# Editing a minibinder against an Alphaproteobacteria DUF2384 domain-containing protein

The binder covers a mostly helical surface of the target, a DUF2384 domain-containing protein from Alphaproteobacteria. The patch joins the target's N-terminal region to a later helical stretch and mixes basic side chains with nonpolar ones. Nothing here has been assayed: all structures and effects on binding are a model's predictions.

Target sequence: MFRAVVRLFALWELTDEQASLLVDLPLRTFRRWKAGDLGRIDRDGKARLSNLMGIHKALRVIFSEPARGYRWIKAPNEAFGGRSALEIMLGGELTDLMRVRRYLDAERGSW

Starting binder, 80 residues: SVMEYAEEALEVAKFYGDKEMIVRSKKFIEVAEKLLASGSEEKEKIVIEAGDKLLKVILADKPDKFEEADEIIEELKKNL

From the binder's first helix, Glu8 and Glu11 hydrogen-bond to the target's N-terminal backbone, while Phe15 and Tyr16 rest against target Met53. The binder's third helix faces target Ala4 and Arg7, and the following loop reaches target Arg60. Each variant is made from and compared with the template, meaning the best design so far.

## p.Glu8Gln/p.Tyr16Val

Our model suggests that p.Glu8Gln/p.Tyr16Val greatly hinders recognition of the target. In the template, Glu8 forms a salt bridge with target Arg3 and hydrogen-bonds to the target backbone from Met1 to Ala4. Binder Tyr16 covers target Met53, His56 and Lys57. Glutamine lacks the charge and valine the reach, so either could be responsible. The variant has no reliable pose and is dropped.

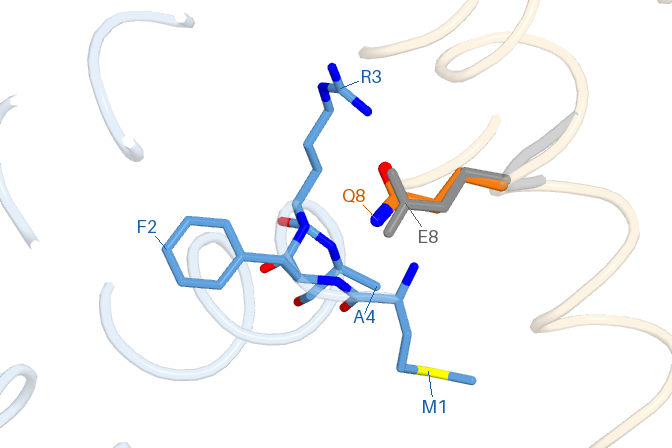
Binder p.Glu8Gln, overlaid on the template's pose, with the old side chain gray, the new one orange and target Met1 to Ala4 blue. Each close-up shows one of several predicted models, with close polar atoms joined by dashes; some don't hold up in repeat predictions, and the text doesn't count them.

## p.Glu8Gln/p.Leu59Tyr

Provided p.Glu8Gln/p.Leu59Tyr is present, the binder's hold is predicted to loosen sharply. Binder Leu59, in helix 3, nestles against target Ala4 and Met53, where tyrosine may be too bulky. The model cannot place this variant with confidence, and any crowding is inseparable from the loss of the binder's Glu8 charge. The template stays.

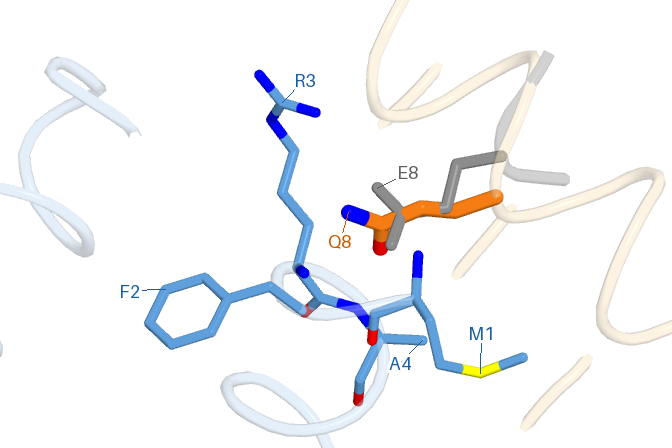
Binder p.Glu8Gln, overlaid on the template's pose, beside target Met1, Phe2, Arg3 and Ala4.

## p.Phe15Asp/p.Asp61Trp

The pair p.Phe15Asp/p.Asp61Trp yields a binder expected to grip less firmly than the template. Binder Phe15 lies over target Met1, Met53 and Gly54, while the loop's Asp61 has a backbone hydrogen bond with target Arg60. An acid probably suits the nonpolar patch poorly, but no dependable pose emerges and neither edit is isolated. Both are dropped.

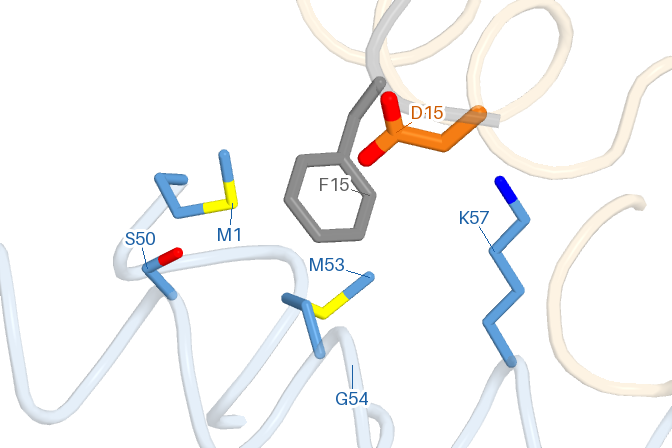
Binder p.Phe15Asp with target Met1, Met53, Gly54 and Lys57.

## p.Glu4Lys

Our model suggests that p.Glu4Lys hinders recognition. Binder Glu4, in helix 1, only grazes target Arg3, so direct contact explains little, and the variant's placement is uncertain. A positive charge near that arginine may be repelled even without touching it. The template keeps Glu4.

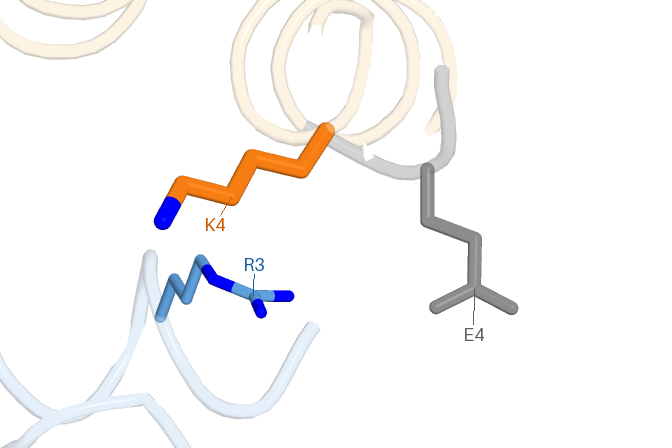
Binder p.Glu4Lys beside target Arg3.

## p.Tyr16Phe/p.Lys56Met

With p.Tyr16Phe/p.Lys56Met present, the binder's hold is predicted to tighten. Binder Lys56, in helix 3, puts a positive charge close to target Arg7. Methionine keeps the contact without the charge and also reaches target Leu11. Binder Phe16 loses tyrosine's hydrogen bond to the target Met53 backbone and only brushes the surface. Binder Phe15 gains contact with target Lys57, while binder Val12 leaves target Met53.

Relief of repulsion is a plausible cause, although the edits are not tested separately. Both enter the template.

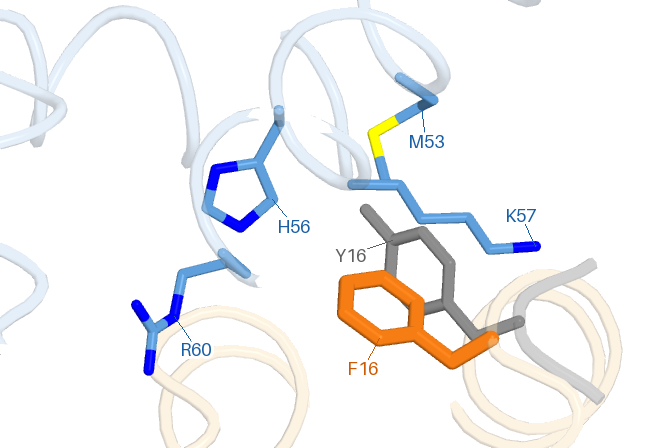
Binder p.Tyr16Phe with target Met53, His56, Lys57 and Arg60.

## p.Leu59Asp

The edit p.Leu59Asp yields a binder predicted to grip far less firmly than the template. Binder Leu59 sits among target Ala4, Arg7 and Met53, and with aspartate there the model settles on no convincing pose. Losing nonpolar packing and stripping water from a carboxylate probably cost more than the nearby arginine can repay. Leucine stays.

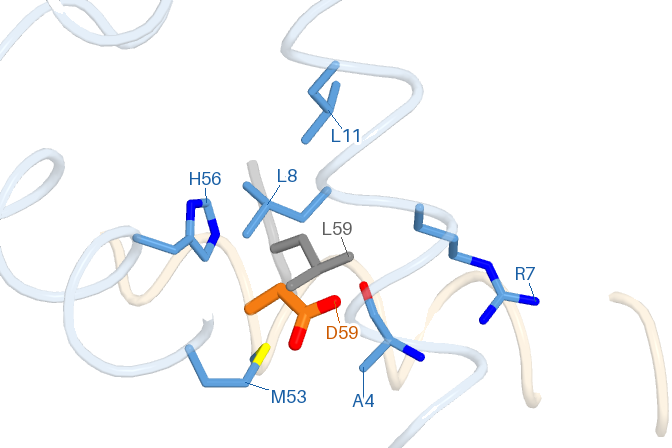
Binder p.Leu59Asp among target Ala4, Arg7, Leu8, Leu11, Met53 and His56.

## p.Glu4Tyr/p.Met56Ile

Our model suggests that p.Glu4Tyr/p.Met56Ile hinders recognition. In this template Glu4 forms a salt bridge with target Arg3, which tyrosine replaces with simple packing. Binder Ile56, shorter and branched, still meets target Arg7 but misses target Leu11. Binder Glu8 also loses its hydrogen bond to target Met1. Any of these losses could contribute, and neither edit is kept.

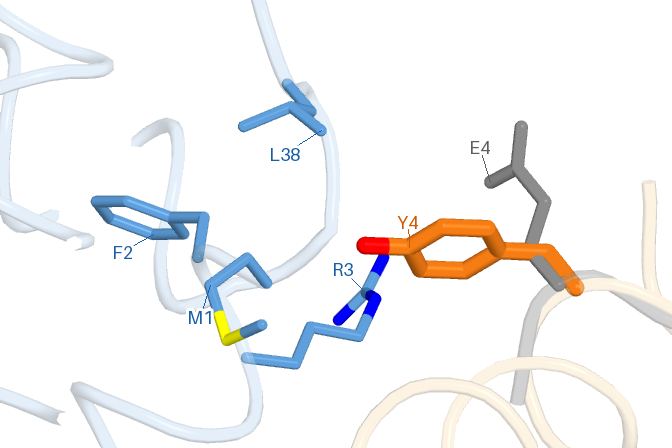
Binder p.Glu4Tyr with target Met1, Phe2, Arg3 and Leu38.

## p.Glu8Asp/p.Gly51Ser

Provided p.Glu8Asp/p.Gly51Ser is present, the binder's hold is expected to tighten. The shorter Asp8 gives up glutamate's hydrogen bonds to the target's N-terminal backbone and takes over the salt bridge to target Arg3 from binder Glu4. Binder Asp61 gains a salt bridge to target Arg60.

Binder position 51 makes no lasting contact with the target as either residue, though serine might steady helix 3 better than flexible glycine. The credit cannot be divided, and both edits join the template.

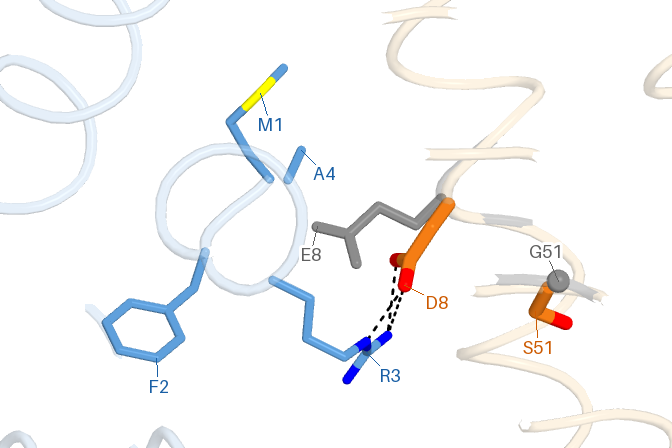
Binder p.Glu8Asp/p.Gly51Ser with target Met1 to Ala4.

## p.Leu55Gln/p.Met56Tyr

The pair p.Leu55Gln/p.Met56Tyr yields a binder whose modelled grip is much weaker than the template's. Binder Leu55, in helix 3, touches target Ala4, whereas glutamine hydrogen-bonds to target Arg7. Binder Tyr56 spreads across target Arg7, Ala10 and Leu11.

Elsewhere, binder Glu4 and Asp61 lose backbone hydrogen bonds, and binder Lys65 approaches the like-charged target Arg60. The new local contacts may come at the expense of the overall fit. The template is unchanged.

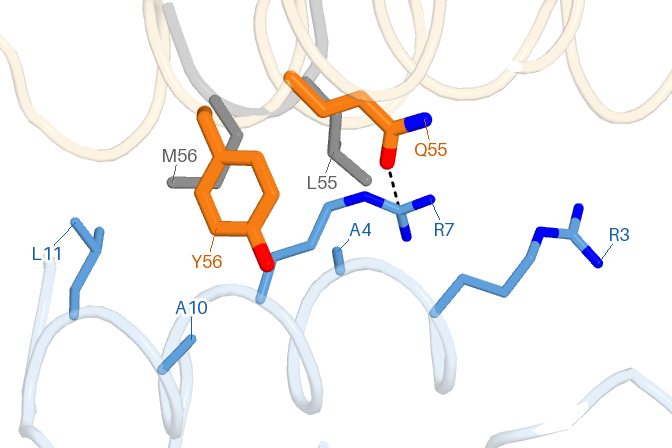
Binder p.Leu55Gln/p.Met56Tyr with target Ala4, Arg7, Ala10 and Leu11.

## p.Phe15Met/p.Asp61Arg

Our model suggests that p.Phe15Met/p.Asp61Arg severely hinders recognition. The template's Phe15 covers target Met1, Met53, Gly54 and Lys57, and its Asp61 pairs with target Arg60. Arginine could turn that attraction into repulsion, and methionine may replace the ring poorly. There is no trustworthy pose to clarify either effect, and both edits are discarded.

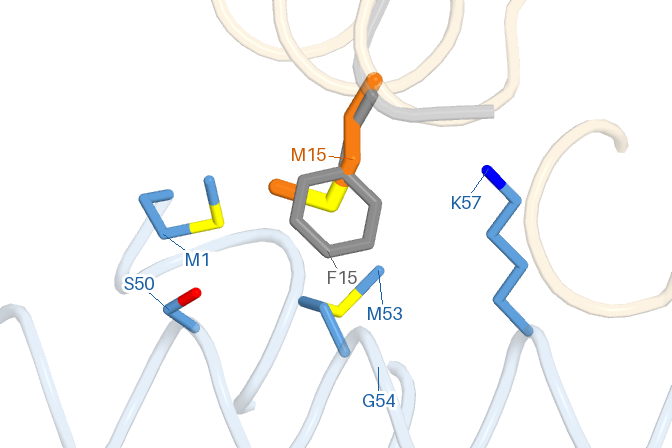
Binder p.Phe15Met with target Met1, Met53, Gly54 and Lys57.

## p.Leu55Ala

Once p.Leu55Ala is present, the binder's hold is predicted to tighten. Leucine's contact with target Ala4 gives way to alanine's with target Arg7. Binder Asp8 adds a salt bridge to that arginine, binder Leu59 reaches target Leu8, and binder Phe16 shifts from target Met53 to Arg60.

The small side chain seems to make room for target Arg7 between the binder's helices, a gain that apparently outweighs binder Phe15 leaving target Met1 and Gly54. This variant becomes the template.

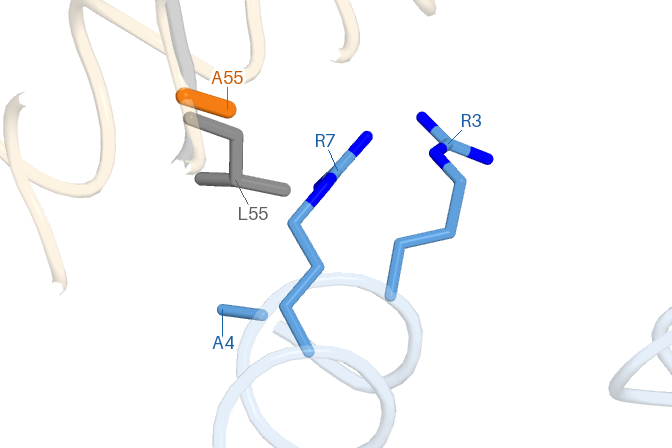
Binder p.Leu55Ala with target Arg3, Ala4 and Arg7.

## p.Glu11Leu/p.Ala55Val

The pair p.Glu11Leu/p.Ala55Val yields a binder computed to grip less firmly than the template. Binder Leu11 still touches target Met1 but lacks glutamate's hydrogen bond to its backbone. Binder Val55 adds contact with target Ala4, while binder Leu59 stops resting against target His56. The missing bond or the added bulk could be responsible. Neither edit is retained.

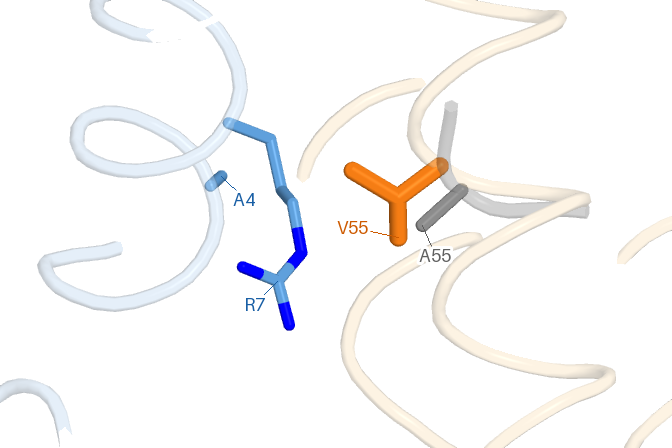
Binder p.Ala55Val with target Ala4 and Arg7.

## p.Asp8Gln

Our model suggests that p.Asp8Gln strongly hinders recognition. Binder Asp8 forms salt bridges with target Arg3 and Arg7, whereas neutral glutamine merely leans on the former. Binder Ala55 also loses touch with target Arg7. Although glutamine is longer too, this single edit points to charge as the main need, consistent with the earlier glutamine variants here. Aspartate stays.

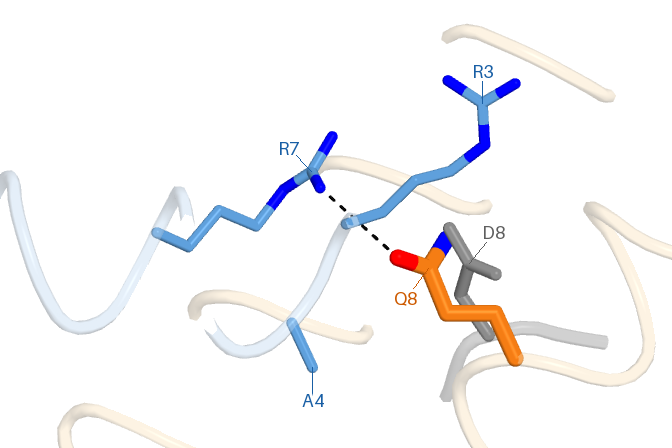
Binder p.Asp8Gln with target Arg3, Ala4 and Arg7.

## p.Ala55Glu/p.Met56Lys

Provided p.Ala55Glu/p.Met56Lys is present, the binder's hold is expected to loosen greatly. Binder Glu55 gains salt bridges to target Arg3 and Arg7, but binder Asp8 loses its own to the latter. Binder Lys56 gives up target Leu11 and returns a positive charge beside target Arg7. The new acid may compete with the existing one, or the lysine may cancel its benefit. The template stands.

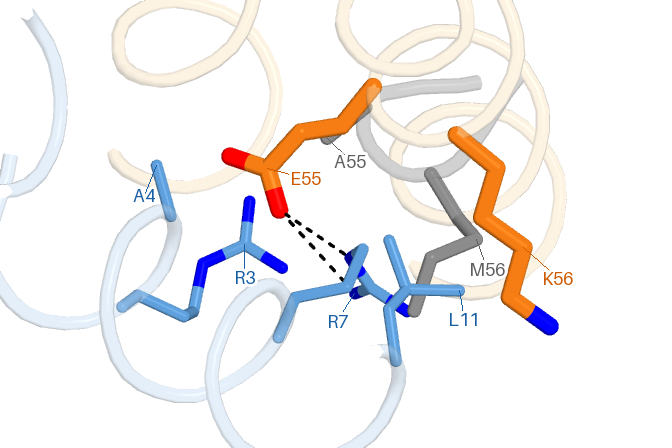
Binder p.Ala55Glu/p.Met56Lys with target Arg3, Ala4, Arg7 and Leu11.

## p.Phe15Ser

The edit p.Phe15Ser yields a binder predicted to grip less firmly than the template. The backbone hydrogen bond to target Lys57 survives, but the ring's packing against target Met53 and Lys57 disappears, and binder Phe16 parts from target Arg60. This suggests that a broad nonpolar side chain matters here. Phenylalanine is kept.

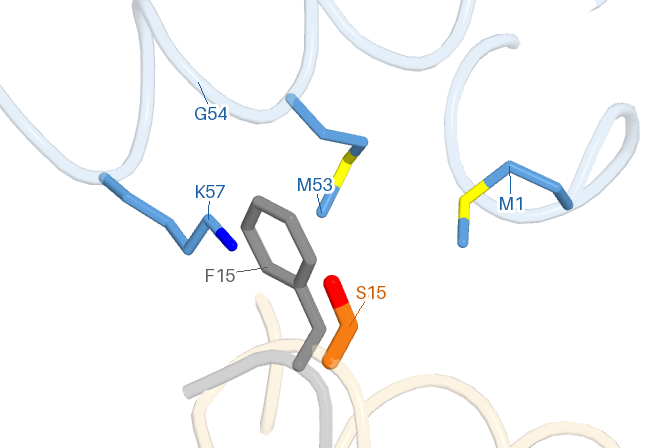
Binder p.Phe15Ser with target Met1, Met53, Gly54 and Lys57.

## p.Asp8His/p.Asp61Asn

Our model suggests that p.Asp8His/p.Asp61Asn greatly hinders recognition. In the template, Asp8 pairs with target Arg3 and Arg7, and the loop's Asp61 pairs with target Arg60. Removing both acids probably weakens attraction at both ends of the site, though the variant cannot be placed reliably. Neither edit is carried forward.

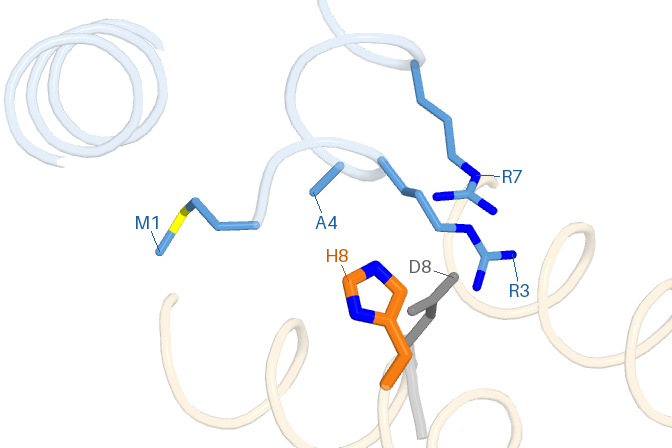
Binder p.Asp8His with target Met1, Arg3, Ala4 and Arg7.

## p.Glu8Asp/p.Tyr16Phe/p.Gly51Ser/p.Leu55Ala/p.Lys56Met

The best design overall combines these edits. Its predicted binding is far better than the starting design's, and its interface is modelled with confidence.

Final sequence: SVMEYAEDALEVAKFFGDKEMIVRSKKFIEVAEKLLASGSEEKEKIVIEASDKLAMVILADKPDKFEEADEIIEELKKNL

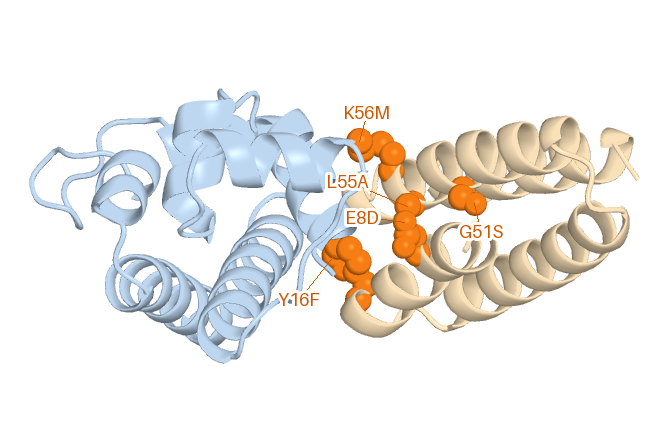
The final complex, with the target pale blue, the binder pale orange and side chains that differ from the start as orange spheres.

## What this target wants

The predictions favor acids facing the target's arginines: binder Asp8 at target Arg3 and Arg7, supported by binder Glu4 and Asp52, and binder Asp61 at target Arg60. Binder Glu11 adds a hydrogen bond to the target Met1 backbone.

They also favor a nonpolar center. Binder Leu59 sits among target Arg7, Leu8, Leu11, Met53 and His56, binder Met56 reaches target Leu11, and the binder's Phe15 and Phe16 together cover target Met53, Lys57 and Arg60. Binder position 55 fares best with a small side chain, alanine. The preferences at binder positions 11, 16, 51, 56 and 61 rest only on paired edits and are less certain.

On the binder, the predictions disfavor a neutral residue at position 8, lysine at 4 or 56, aspartate at 59, a small polar residue at 15 and bulk at 55, even where that bulk brings a new hydrogen bond or salt bridge.